The binder covered a largely helical surface, where aromatic side chains and a cysteine lay beside charged residues, on the HTH CENPB-type domain of human Tigger transposable element-derived protein 7.

Target: KRKRTTGAKYGDVDDAVYMWYQQKRSAGVPVRGVELQAAAERFARCFGRTDFKASTGWLFRFRNRHAIGNRK

Starting nanobody: QVQLQESGGGLVQPGGSLRLSCAASGFTDGILAMYWVRQAPEKGLEWVSTILIESGSTYYKESVKGRFTVSRDNAKNTLYLQMNSLKPEDAAQYYCATLSTDYYYRLEDYRGQGTQVTVSS

Folding the sequences together gives this model.
């Protein structure tokens, strides 16, 4: 089965954030949208992605790509 | 308790080589990424290179590709930066940095005190 049909522009950041999200959720720790945005910016620094911005649009697409419910 | 200890800096002529090391200790949870940043006088921090711990994938700033190689010793959590064909533009304080998880799965950033690289003609 193909990996994504609508590729993430920053696949390295996307995969790293999702891995971290899964670790927190497996430990029963809730993850807010702002925490996802902050984590994405931290991982982007680790990859030198100076043009990356963890916008609300990015957050919406991230949750959609990974089938994450929109919780507040 | 968490420590990053850089070493290997020094004075070198243009075209020369240096190998930087960074020993990471005191981490109780997993390190996710290790990377090098640098800062020249009166300039901001500049990303140089990253290695992801799980995959071993490496990433480089375009201006250093082909000249610098990042690697690590998995058994010792030691990060290396082999710098070849050094240019005056590479002179800077080089910092080792990590992104890790703490006991509560929160992301933690750490950066060492740095090691100086000077390139003189």
């Amino acid at each position: 089965k193909r990996k994504r049909t609508t590729g993430a522009k920053y696949g390295d950041v996307d995969d790293a954030v999702y891995m971290w999200y899964q670790q927190k959720r497996s430990a029963g720790v809730p993850v807010r949208g702002v925490e996802l945005q902050a984590a994405a910016e931290r991982f982007a620094r680790c990859f030198g992605r100076t043009d990356f911005k963890a916008s609300t649009g990015w957050l919406f697409r991230f949750r959609n790509r990974h089938a994450i419910g929109n919780r507040k | 308790q968490v420590q990053l200890q850089e070493s290997g800096g020094g004075l070198v002529q243009p075209g020369g080589s240096l190998r930087l090391s960074c020993a990471a200790s005191g981490f109780t949870d997993g390190i996710l990424a290790m990377y090098w940043v640098r800062q020249a006088p009166e300039k901001g921090l500049e990303w140089v290179s990253t290695i992801l711990i799980e995959s071993g994938s490496t990433y480089y700033k375009e201006s250093v590709k082909g000249r610098f190689t990042v690697s690590r010793d998995n058994a010792k959590n030691t990060l290396y930066l082999q710098m070849n064909s050094l240019k005056p533009e590479d002179a800077a304080q080089y910092y080792c940095a990590t992104l890790s998880t703490d006991y509560y799965y929160r992301l933690e950033d750490y950066r060492g005190q740095g090691t100086q690289v000077t390139v003189s003609s």

All structures and changes in binding came from computation, not measurement. Each round tested one replacement against the reference, the best design so far. Numbering is sequential along each chain, not by an antibody scheme. Replaced residues are the binder's, and their contact partners the target's.

## Round 1: p.Ala33Leu

Ala33, in CDR1, rested against Cys46. Scored against the starting design, p.Ala33Leu was predicted to bind better and became the reference. Leucine also reached Phe43 and Phe47, probably filling hydrophobic space, while binder Tyr59 gained a hydrogen bond to Asp15.

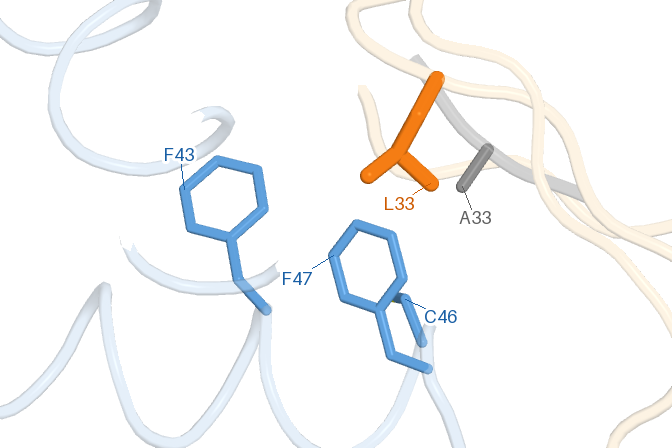
The p.Ala33Leu site, with the old side chain gray, the new one orange, and target Phe43, Cys46 and Phe47 blue. Throughout, dashed lines are the polar contacts of just the one model drawn; the text follows the consensus of the predictions, so the two can differ.

## Round 2: p.Leu99Glu

Leu99, in CDR3, touched Phe43 and Cys46. Introducing glutamate had little effect on predicted binding, so the reference stood. Both contacts survived and a salt bridge to Arg42 appeared, perhaps offsetting the cost of partly burying a charge.

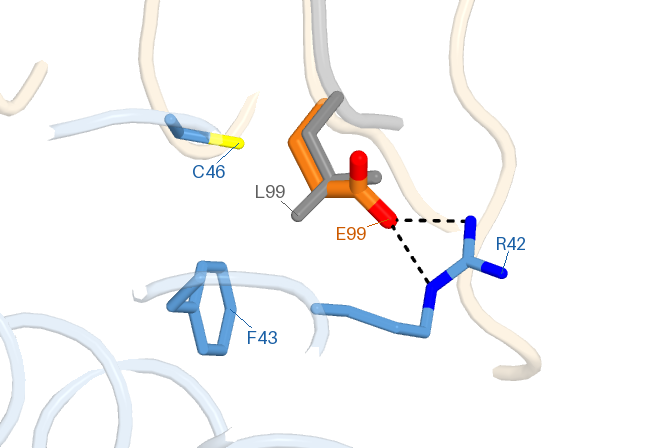
p.Leu99Glu beside target Arg42, Phe43 and Cys46.

## Round 3: p.Leu32Phe

Leu32, in CDR1, lay against Met19, Trp20 and Phe43. Predicted affinity improved with phenylalanine, which was carried forward. The ring added Ala16 and Gln23, and this broader coverage apparently outweighed binder Leu33 losing Phe47.

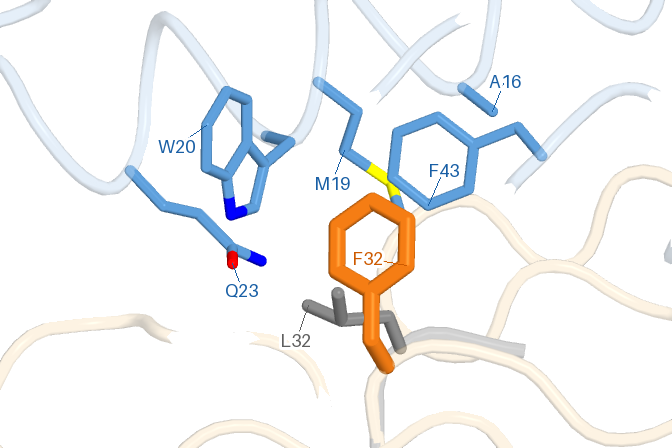
p.Leu32Phe among target Ala16, Met19, Trp20, Gln23 and Phe43.

## Round 4: p.Thr101Met

Thr101, in CDR3, only grazed Trp20. The methionine variant was expected to bind about as well as the reference and was set aside. It packed against Trp20, and binder Tyr59 against Asp15, seemingly to little benefit.

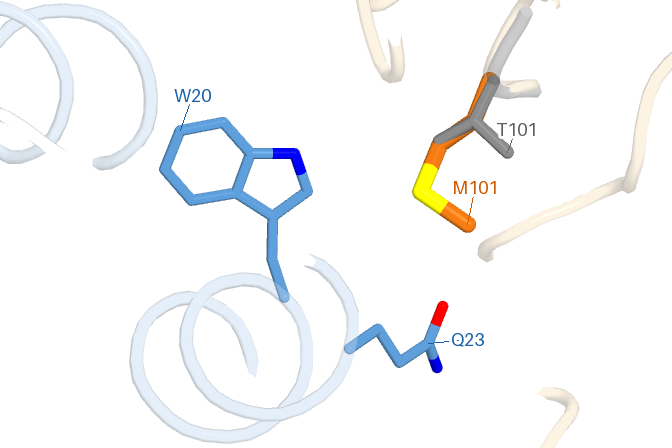
p.Thr101Met near target Trp20 and Gln23.

## Round 5: p.Tyr35Phe

Tyr35, in CDR1, contacted Cys46. When p.Tyr35Phe was compared with the reference, its computed binding was worse. The ring still met Cys46, but binder Leu52 lost Asp15 and Ala16, and binder Glu54 lost Met19. The hydroxyl may therefore have helped position CDR2.

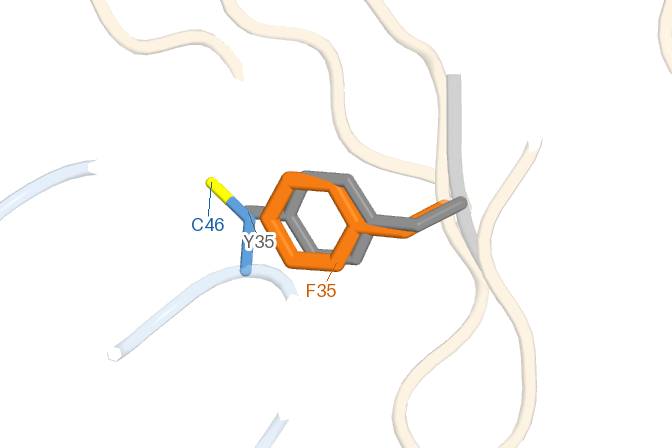
p.Tyr35Phe beside target Cys46.

## Round 6: p.Phe32His

Phe32 spanned Ala16, Met19, Trp20, Gln23 and Phe43. Histidine here impaired predicted binding. It kept Trp20 and Phe43 and hydrogen-bonded to Gln23, but lost Ala16 and Met19, as did binder Leu52. A smaller, polar ring probably suited this greasy patch poorly.

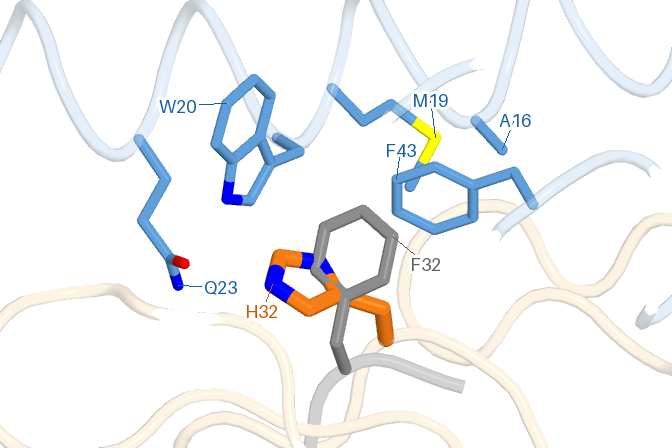
p.Phe32His among target Ala16, Met19, Trp20, Gln23 and Phe43.

## Round 7: p.Leu107Gln

Leu107, in CDR3, touched Ala39, Arg42 and Phe43, and its backbone hydrogen-bonded to Arg42. Modelled affinity was essentially unaltered by glutamine, and leucine stayed. Glutamine engaged only Arg42, but new backbone hydrogen bonds from binder Asp102 to Trp20 and Lys24 may have compensated.

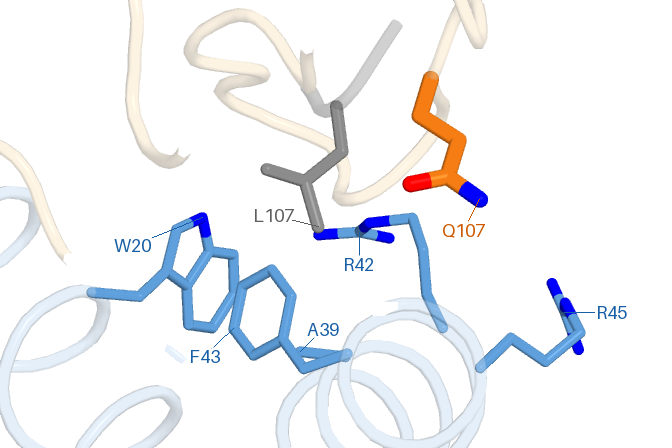
p.Leu107Gln with target Trp20, Ala39, Arg42, Phe43 and Arg45.

## Round 8: p.Glu108Phe

Glu108, in CDR3, scarcely reached Arg42. Versus the reference, p.Glu108Phe was predicted to bind about equally well and was not kept. The ring hardly met Arg42 either, and binder Leu107 stopped packing there. Position 108 seemed peripheral.

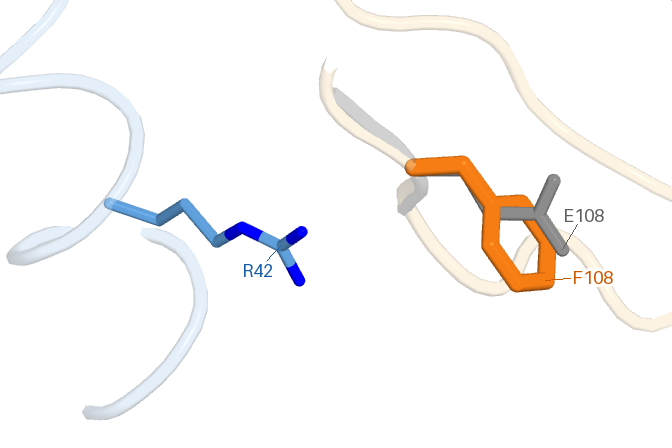
p.Glu108Phe near target Arg42.

## Round 9: p.Tyr105His

Tyr105, in CDR3, covered Gln23, Lys24, Ala27 and Val29, with a backbone hydrogen bond to Trp20. The histidine variant's computed binding was judged worse. The backbone bond held, but packing shrank to Lys24 alone, suggesting that the larger ring's reach mattered.

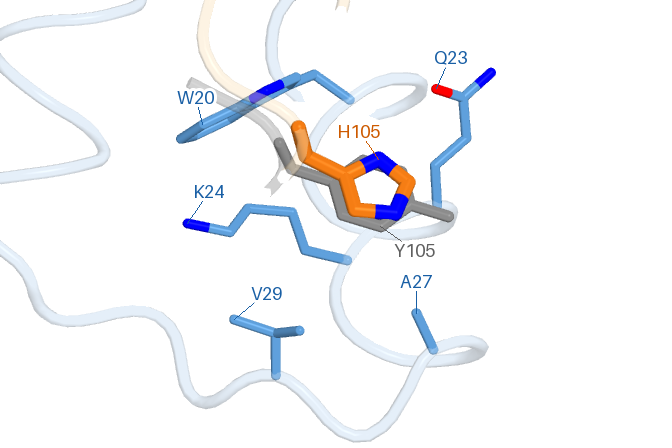
p.Tyr105His with target Trp20, Gln23, Lys24, Ala27 and Val29.

## Round 10: p.Asp109Gln

Asp109, in CDR3, formed a salt bridge with Arg42. Introducing glutamine left predicted binding about the same, and aspartate remained. Glutamine merely brushed Arg42, so the bridge seemed dispensable, as is common where water competes for charges.

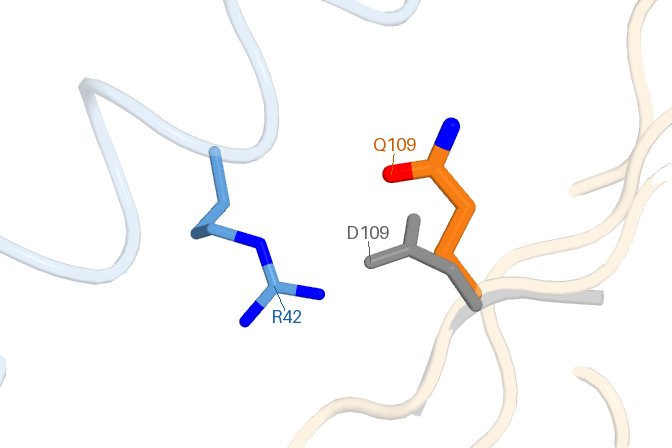
p.Asp109Gln near target Arg42.

## Round 11: p.Thr50Leu

Thr50, in CDR2, hydrogen-bonded to the Cys46 backbone and touched Phe47. Predicted affinity for p.Thr50Leu was severely compromised. Leucine touched both residues but could not form the bond, while binder Leu52 lost Asp15 and binder Glu54 lost Met19. The missing hydroxyl and extra bulk probably both contributed.

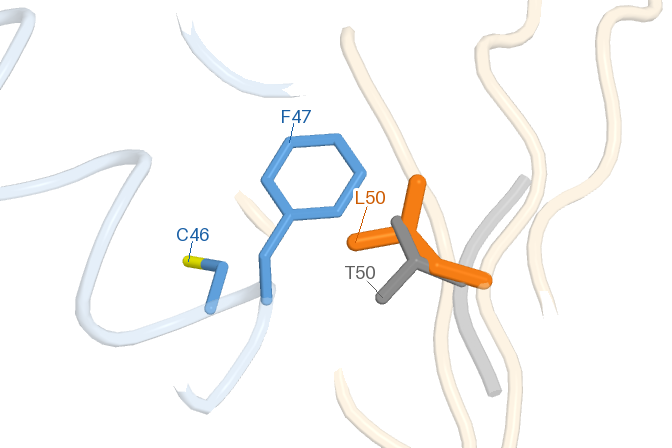
p.Thr50Leu beside target Cys46 and Phe47.

## Round 12: p.Tyr105Phe

Tyr105 still lay across Gln23, Lys24, Ala27 and Val29. With phenylalanine, the design was expected to bind about as well as the reference, which stood. That packing and the backbone bond to Trp20 persisted, and binder Tyr59 added contacts with Arg2 and Asp15. Read alongside histidine, this suggested that the ring mattered more than its hydroxyl.

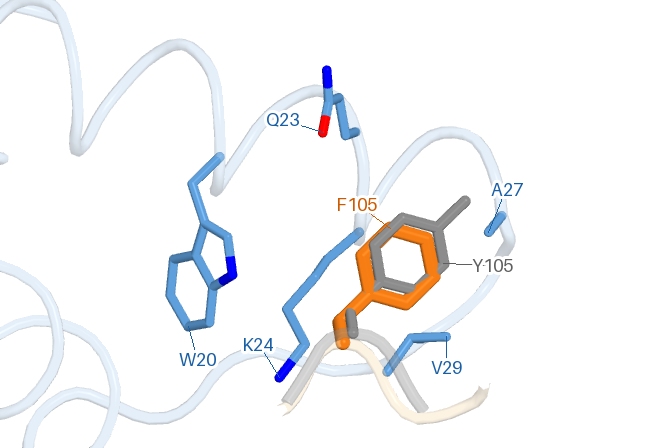
p.Tyr105Phe with target Trp20, Gln23, Lys24, Ala27 and Val29.

## Round 13: p.Ser55Leu

Ser55, in CDR2, made only glancing contact with Met19. Scored against the reference, p.Ser55Leu had better predicted binding and took its place. Leucine settled against Met19, plausibly extending the hydrophobic interface. Shifts elsewhere may also have counted: binder Leu52 reached Phe47, and binder Thr101 gained a hydrogen bond to Trp20 as binder Tyr105 lost its own.

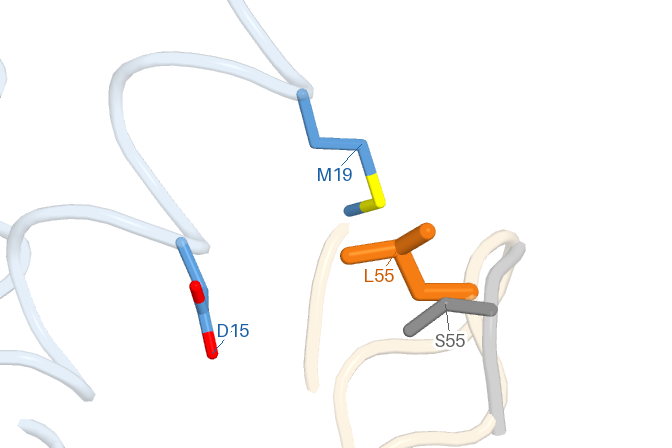
p.Ser55Leu beside target Asp15 and Met19.

## Round 14: p.Asp109Glu

Asp109 remained paired with Arg42. Lengthening it to glutamate impaired modelled binding. The salt bridge survived, but binder Thr101 lost Trp20 while binder Tyr105 regained its bond there. Since the similarly long glutamine had been tolerated earlier, neither size nor these contacts clearly explained the result.

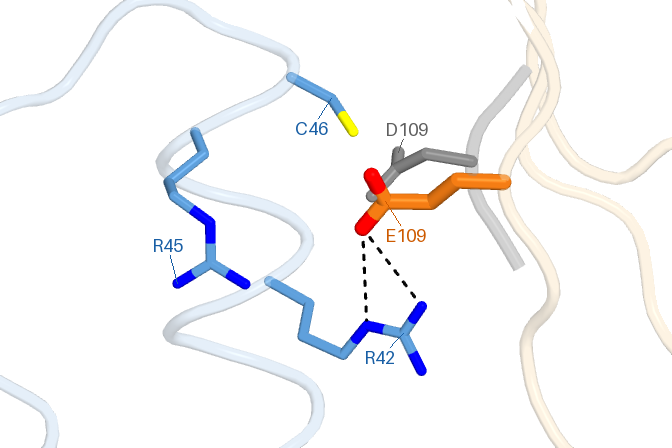
p.Asp109Glu near target Arg42, Arg45 and Cys46.

## Round 15: p.Glu54Leu

Glu54, in CDR2, touched Met19 and Gln23 and hydrogen-bonded to the latter. Computed affinity with leucine was practically unaltered, so glutamate stayed. Leucine only skimmed both partners, implying that these contacts had added little.

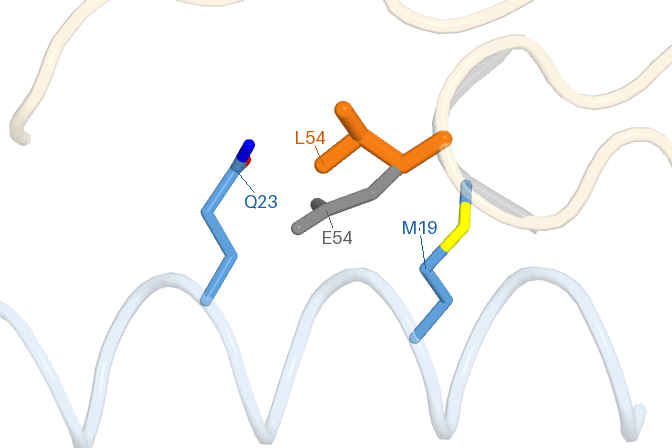
p.Glu54Leu near target Met19 and Gln23.

## Round 16: p.Thr101Ser

Thr101 now leaned on Trp20 and hydrogen-bonded to it and to Lys24. The serine variant was predicted to bind about as well as the reference and was not adopted. It kept both bonds without the packing, so the methyl group appeared unnecessary.

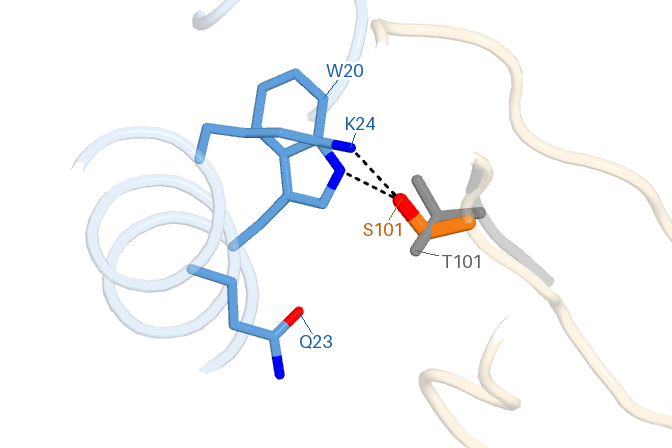
p.Thr101Ser with target Trp20, Gln23 and Lys24.

## Round 17: p.Leu107Glu

Leu107 now sat among Trp20, Ala39, Arg42 and Phe43. Against the reference, the glutamate variant's modelled binding was judged worse. Its only contact was a salt bridge to Arg42, and CDR3 rearranged, with binder Tyr103 moving onto Trp20, Ala39 and Arg42 and binder Thr101 losing its bonds. Because neutral glutamine had been tolerated, charge in this hydrophobic site was a likely cause.

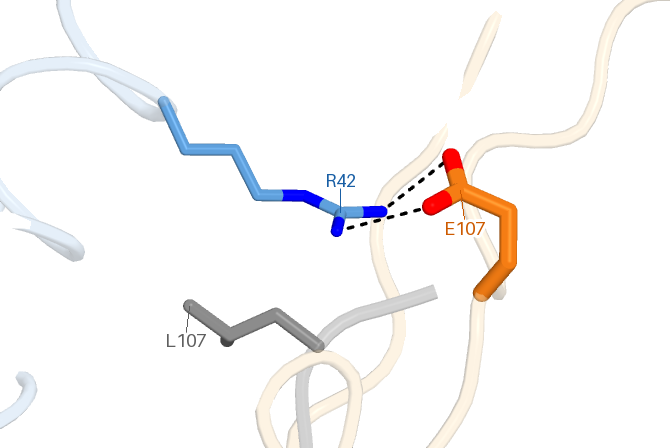
p.Leu107Glu near target Arg42, with the old binder overlaid on the new pose.

## Round 18: p.Leu99Glu

Leu99 still touched Phe43 and Cys46, but the reference had acquired Phe32 and Leu55 since round 2. Introduced into this binder, glutamate impaired predicted binding. It again bridged to Arg42, but now lost Phe43, and binder Thr101 lost its bonds to Trp20 and Lys24. The cost of a replacement apparently depended on its surroundings.

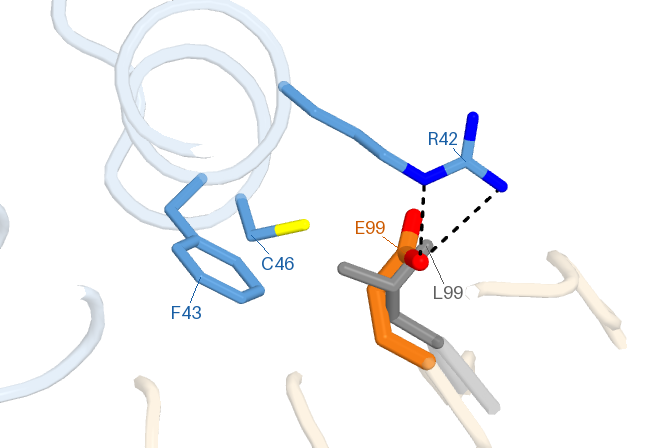
p.Leu99Glu beside target Arg42, Phe43 and Cys46.

## What the predictions favored

The best design combined p.Leu32Phe, p.Ala33Leu and p.Ser55Leu and was predicted to bind far better than the start, with a confidently modelled interface.

Final sequence: QVQLQESGGGLVQPGGSLRLSCAASGFTDGIFLMYWVRQAPEKGLEWVSTILIELGSTYYKESVKGRFTVSRDNAKNTLYLQMNSLKPEDAAQYYCATLSTDYYYRLEDYRGQGTQVTVSS

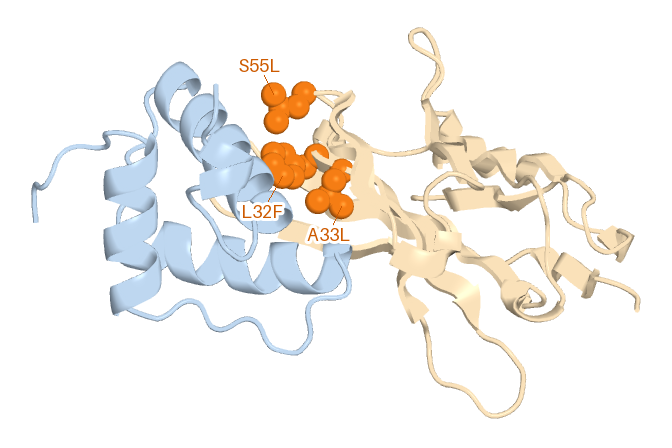
The final complex, with the target pale blue, the binder pale orange and the replaced side chains as orange spheres.

The predictions favored fuller hydrophobic coverage of target Met19, Trp20, Phe43 and Cys46, with phenylalanine at binder position 32 and leucines at 33 and 55. They also favored keeping the small, hydrogen-bonding threonine at 50, tyrosine at 35, tyrosine or phenylalanine at 105, and uncharged side chains at 99 and 107. Binder positions 54, 101 and 108 tolerated the replacements tried.

The changes to avoid were leucine at 50 above all, histidine at 32 or 105, phenylalanine at 35, and glutamate at 99, 107 or 109. New salt bridges to target Arg42 never improved predicted binding, whereas every gain came with a larger nonpolar side chain beside hydrophobic target residues.